Client: My target, the CRISPR-associated endoribonuclease Cas2 from Helicobacter pullorum, ends in a phenylalanine. How does my minibinder meet it?

Target: MNYLITYDIKSNKKRKKVSDFLDGYGLRVNLSVYECQLTKKALKEIKTNLKKILNRKTDSIRLYRICKNCNNKSKSIGKGKEPFAPIDLNF

Starting binder: GLEREFRRVLRRLRRGYREWREFAKRHSYEDADLLYRMIKRVVPPGRRVRFYLRELEEIEDEEDWRENLREIRENLREFKEALREFLETFRELQ

In silico complex, binder last:
Amino acid sequence: MNYLITYDIKSNKKRKKVSDFLDGYGLRVNLSVYECQLTKKALKEIKTNLKKILNRKTDSIRLYRICKNCNNKSKSIGKGKEPFAPIDLNF
Amino acid sequence: GLEREFRRVLRRLRRGYREWREFAKRHSYEDADLLYRMIKRVVPPGRRVRFYLRELEEIEDEEDWRENLREIRENLREFKEALREFLETFRELQ
Repeated sequence: MNYLITYDIKSNKKRKKVSDFLDGYGLRVNLSVYECQLTKKALKEIKTNLKKILNRKTDSIRLYRICKNCNNKSKSIGKGKEPFAPIDLNF
Repeated sequence: GLEREFRRVLRRLRRGYREWREFAKRHSYEDADLLYRMIKRVVPPGRRVRFYLRELEEIEDEEDWRENLREIRENLREFKEALREFLETFRELQ
């Protein structure tokens, strides 16, 4: 299952925790935006863990499911083939 | 213990990544990209080990504690295997 996960998190500490957690499931494509290919189990794990991290009064996260056909028709505009993005190994 | 072993493997990964960054400056994009993708595959199991190590600190029930330890051991095995594959390939390309 293809998901686009976007989040708006006020605390810098919590935002980093969410980013570090999501690095195990997908690719960060913009600030606070992840593209993930998920099983049902992985999606459940993500929902459970994000609920533990977020402040429900100030923070939000959106999970958009993208069908395979819709994903295949998706395009990006801007930077071409990039140099290797840095990998965060501080876990 | 498991946490000491995890830290040792993580330090080796960090060193391998620094060495790969120097390698990428002097070698073909294809070789650098192959190794980069291998490093990225090492990350998920490593992050899962850290996650479950932290969860272990809050578990009081013995059955849940044993389940958590099983997750740590399984993910640590995957972490070590993925790192080994990266390092072996890296050595062959140098």

Consultant: Binder F6, L10, R50 and F79 surround that residue, F91, while other binder side chains follow the target's tail through L89, I87 and F84. All structures and outcomes here come from computer prediction, not experiment.

Client: Take binder mutations F to M at position 6 and K to L at position 40. The old residues touch target F91 and I87, respectively. Is the interaction predicted to weaken?

Consultant: No, it tightens, making this the parent sequence. The binder shifts: M6 keeps target F91, L40 meets target G24, Y25 and L27, and some F84 contacts go. Leucine plausibly suits that uncharged patch, though neither mutation is tested alone here.

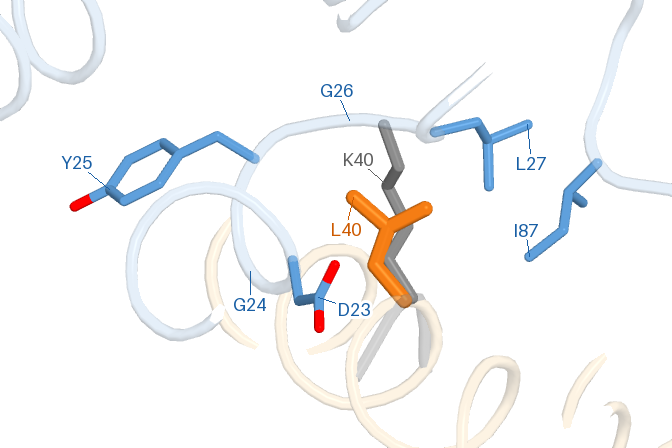
K to L at position 40 near target G24, Y25 and L27, with the old side chain gray, the new orange and target residues blue. Here and below, any dashes link polar atoms that lie close in one sampled model; the description keeps to bonds found in a majority of the models.

Client: Is V to A at position 49, which has no steady contact, an improvement or a regression?

Consultant: Neither; predicted binding is on par, so the parent stays. Alanine makes no lasting contact either.

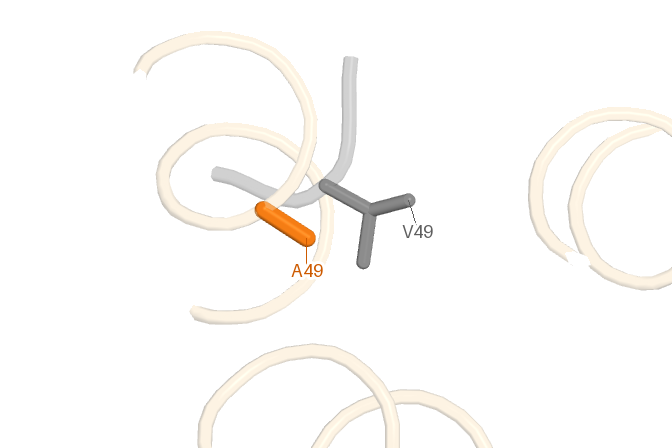
V to A at position 49, with no target residue nearby.

Client: Is L to K at position 40, against target G24, Y25 and L27, likely to harm binding?

Consultant: Yes, severely: the prediction no longer places the binder reliably. With M6 retained, this isolates the leucine's value, probably because the patch disfavors a buried charge.

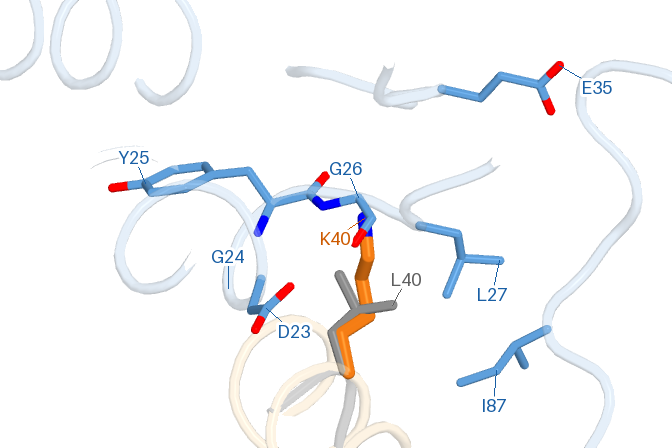
L to K at position 40 beside target G24, Y25 and L27.

Client: Would Y to K at position 29 with F to W at position 79 bind weaker or stronger? Y29 has no steady partner; F79 touches target F91.

Consultant: Much weaker, the prediction suggests, with no dependable arrangement. Tryptophan may crowd target F91, but either mutation could be responsible.

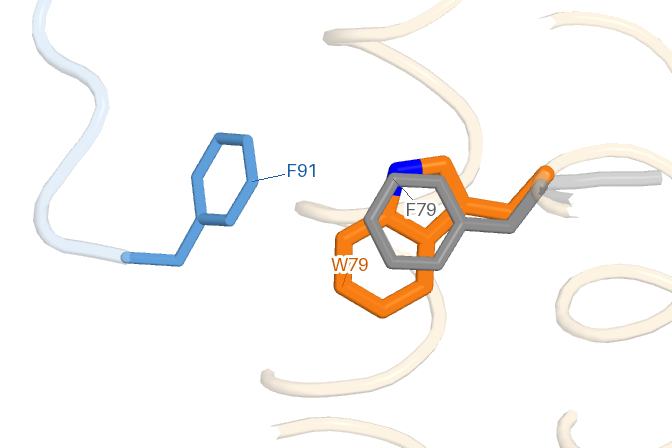
F to W at position 79 beside target F91.

Client: Does L to K at position 13, which rests on target L89, weaken the modelled interaction?

Consultant: Yes, greatly, leaving the binder's placement uncertain. A charged side chain probably cannot replace this hydrophobic pairing.

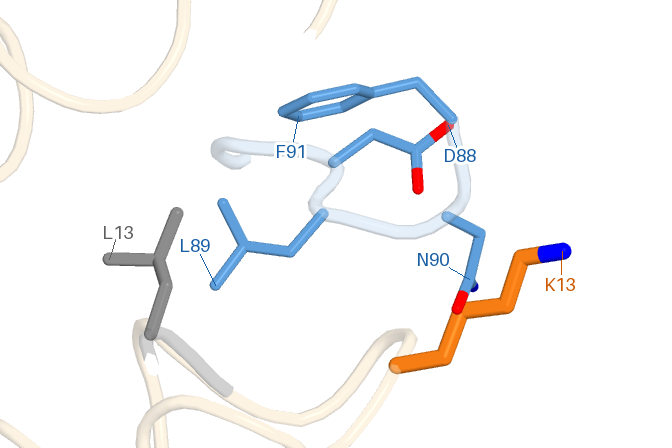
L to K at position 13 near target L89 and F91.

Client: Consider L to A at position 13 and L to I at position 40. One leucine touches target L89, the other G24, Y25 and L27. Improvement or regression?

Consultant: A predicted regression. A13 only grazes target L89, while I40 keeps G24 and Y25 but trades L27 for I87. Lost packing at position 13 is a plausible cause, though isoleucine may contribute.

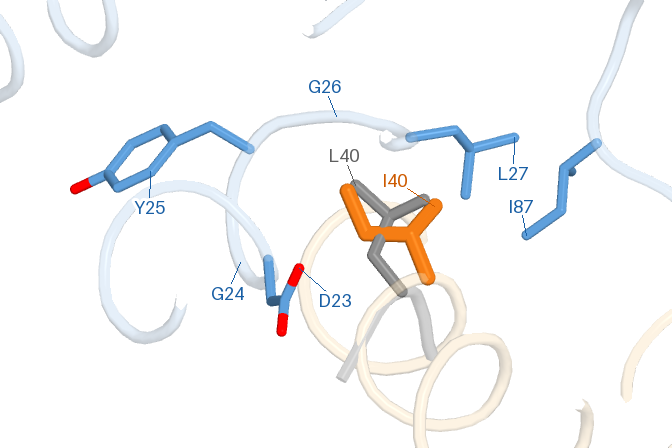
L to I at position 40 near target G24, Y25 and I87.

Client: Binder R41 lies against target G24 and hydrogen-bonds to the backbone of D20 and F21. Is R to E at position 41 likely to be harmful?

Consultant: No, it is predicted to help, and becomes the parent. The binder repositions: E41 hydrogen-bonds to target T39 and touches target K41, whose positive charge may favor glutamate. Binder Y36 gains hydrogen bonds to target Q37 and the I87 backbone, while L40 moves to Q37 and I87.

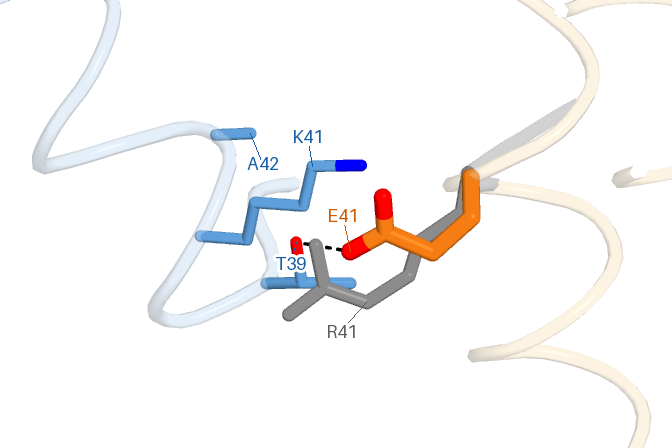
R to E at position 41 near target T39 and K41.

Client: Would L to R at position 34, with no steady target contact, bind weaker or stronger?

Consultant: Weaker, by the prediction. Arginine finds no partner either, so the contacts leave this unexplained.

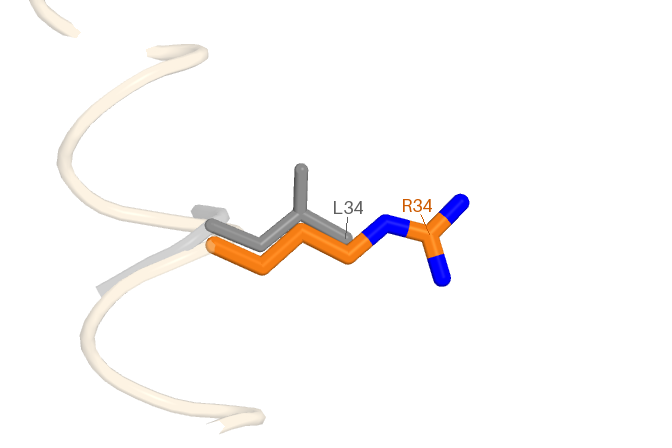
L to R at position 34, with no target residue nearby.

Client: Take M to A at position 6, L to N at position 40, P to L at position 44 and R to F at position 50. M6 and R50 touch target F91, L40 touches Q37 and I87, and P44 touches Y25. Does predicted binding weaken?

Consultant: Yes, sharply, and no convincing complex forms. Alanine and asparagine presumably remove hydrophobic packing, but no single mutation can be blamed.

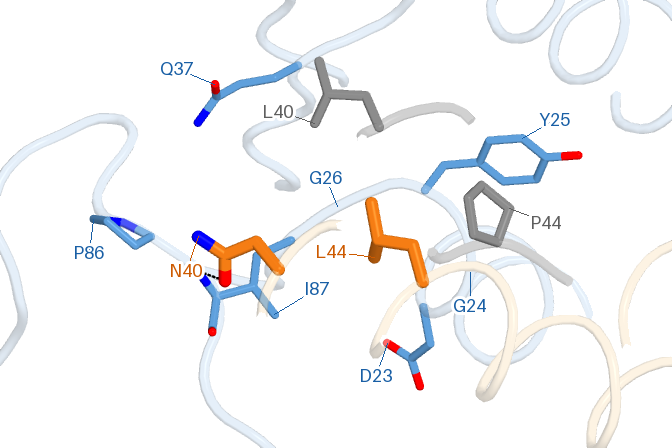
P to L at position 44 and L to N at position 40 near target Y25, Q37 and I87.

Client: Are L to F at position 13 and I to F at position 39 an improvement or a regression? L13 meets target L89; I39 just brushes target I87.

Consultant: A large predicted regression, with the docking unresolved. One or both rings may be too bulky beside the target's tail.

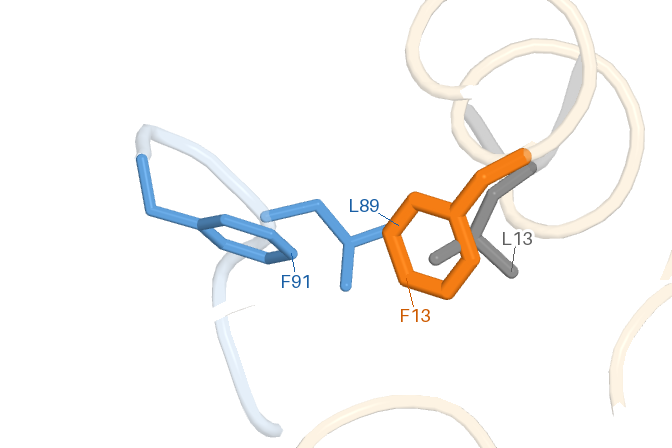
L to F at position 13 near target L89 and F91.

Client: Is I to W at position 39 with R to V at position 50 likely to be harmful? The old residues brush target I87 and rest on F91, respectively.

Consultant: Yes, very harmful in the model, which cannot settle on a complex. Tryptophan may crowd the tail, or valine may fall short of target F91.

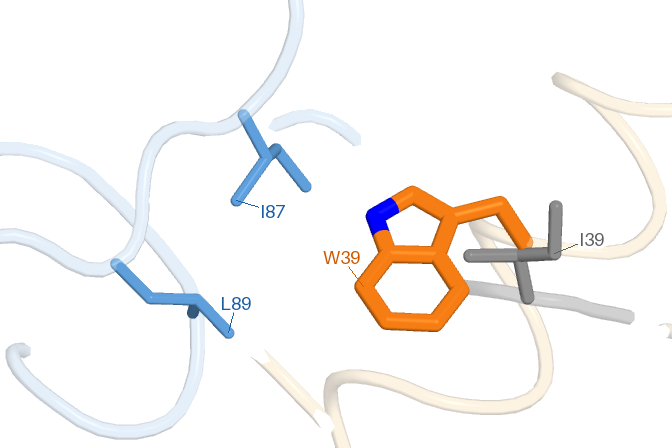
I to W at position 39 near target I87 and L89.

Client: L13 touches target L89, and P44 target Y25. Would L to M at position 13 with P to I at position 44 bind weaker or stronger?

Consultant: Far weaker is the expectation, with no trustworthy placement. Both replacements are hydrophobic, so shape may matter at either site.

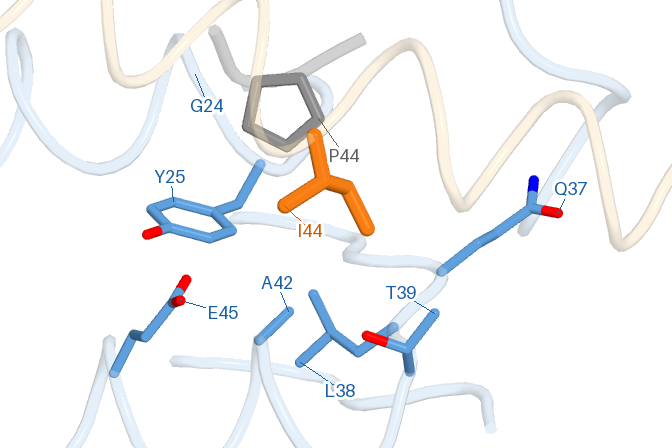
P to I at position 44 near target Y25, L38 and A42.

Client: Consider H to I at position 27, D to E at position 33, R to E at position 37 and P to F at position 44. H27 and D33 lack steady contacts, R37 grazes target T39, and P44 touches target Y25. Does the computed interaction weaken?

Consultant: No, it tightens, and all four enter the parent. F44 spans target Y25, L38 and A42, E37 settles against T39, and I27 and E33 remain unengaged. The ring plausibly fills a hydrophobic patch, but its contribution is not isolated.

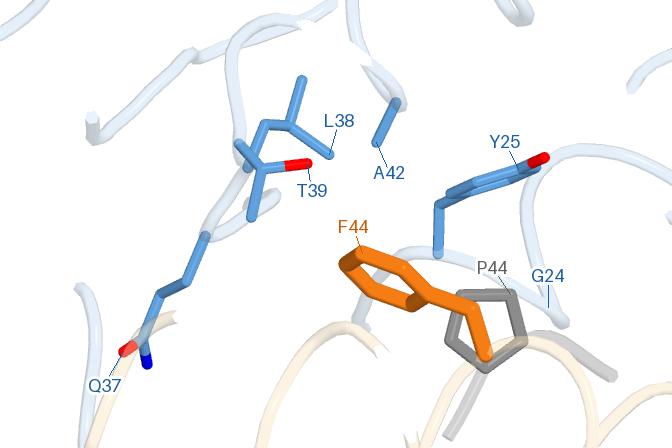
P to F at position 44 near target Y25, L38 and A42.

Client: Take F to L at position 23, L to K at position 40, E to S at position 41 and F to P at position 44. F23 has no steady partner; L40 touches target Q37, T39 and I87, E41 hydrogen-bonds to T39, and F44 covers Y25, L38 and A42. Improvement or regression?

Consultant: A steep predicted regression. The binder shifts back onto target F84. K40 keeps only I87, P44 skims D23 and G24, and L23 and S41 hold nothing steadily. Losing several helix 2 anchors together probably explains it.

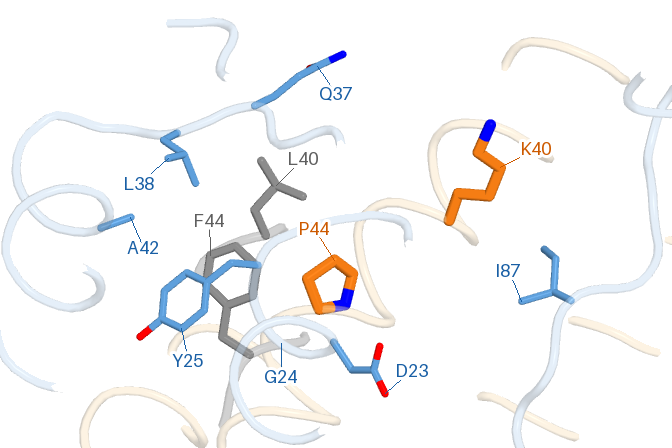
F to P at position 44 and L to K at position 40 near target G24, Y25 and I87.

Client: Is R to W at position 47 with E to V at position 78 likely to be harmful? R47 touches target G24 and F91 and hydrogen-bonds to the D88 backbone; E78 has no steady contact.

Consultant: Yes, the predicted loss is large and the binding geometry uncertain. Tryptophan may not reproduce arginine's reach and hydrogen bond, though valine could also matter.

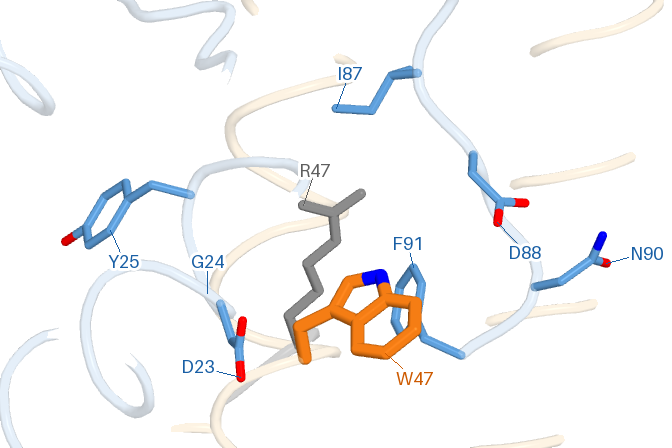
R to W at position 47 near target G24, D88 and F91.

Client: Would T to E at position 89 of the binder, with no steady target contact, bind weaker or stronger?

Consultant: Probably neither; the predictions are roughly equal and the parent stays. Glutamate also remains off the interface.

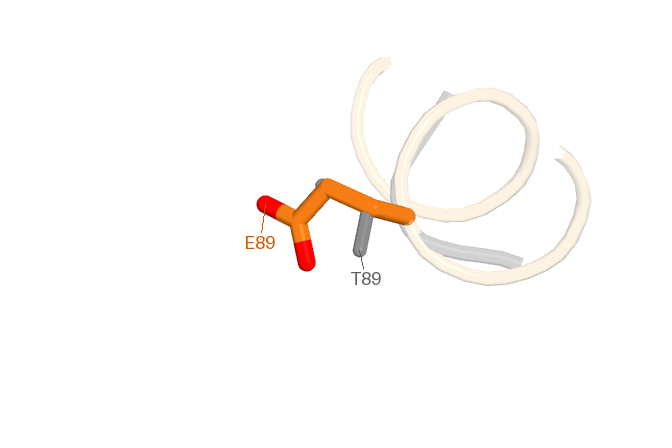
T to E at position 89, with no target residue nearby.

Client: Do P to A at position 45 and E to R at position 92, neither in steady contact, weaken predicted binding?

Consultant: Yes, greatly. Neither replacement engages the target, yet binder L13 and R14 lose target L89, with R14 moving to N90. The effect seems indirect, perhaps through altered helix geometry.

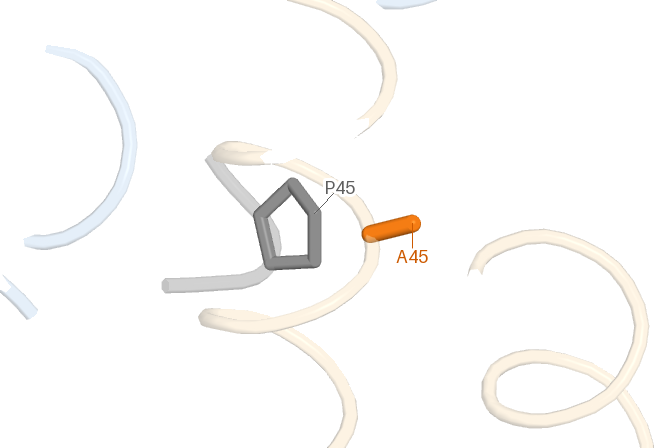
P to A at position 45, with no target residue nearby.

Client: Which design comes out best?

Consultant: The mutant carrying M6, I27, E33, E37, L40, E41 and F44, predicted to bind far better than the start, with a confidently modelled interface.

Best binder: GLEREMRRVLRRLRRGYREWREFAKRISYEDAELLYEMILEVVFPGRRVRFYLRELEEIEDEEDWRENLREIRENLREFKEALREFLETFRELQ

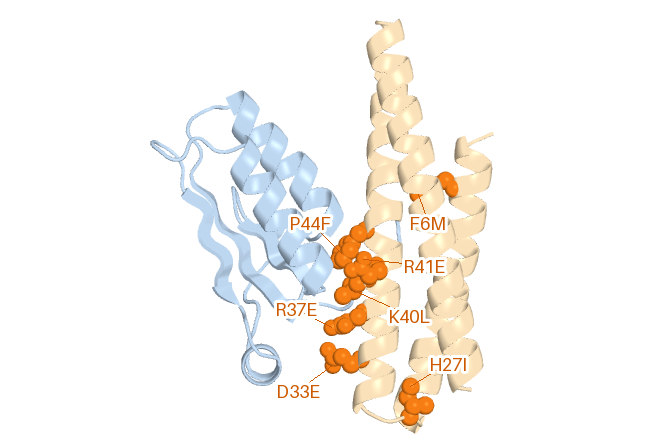
The final complex, with the target pale blue, the binder pale orange and side chains differing from the start as orange spheres.

Client: What does this target want from a binder?

Consultant: The predictions favor a close grip on its tail: binder M6, L10, R50 and F79 around F91, leucine at position 13 against L89, and R14, Y36 and R47 hydrogen-bonding to the tail's backbone. Alongside, they favor leucine at position 40 against target Q37, T39 and I87, and glutamate at position 41 bonding to T39. An aromatic ring at position 44 over target Y25, L38 and A42 also looks useful, though it only appears with other mutations.

They argue against lysine at positions 13 and 40 and, less certainly, against bigger rings at 13, 39, 47 and 79. Even positions without contacts need care, since changing 34, or 45 with 92, lowers predicted binding.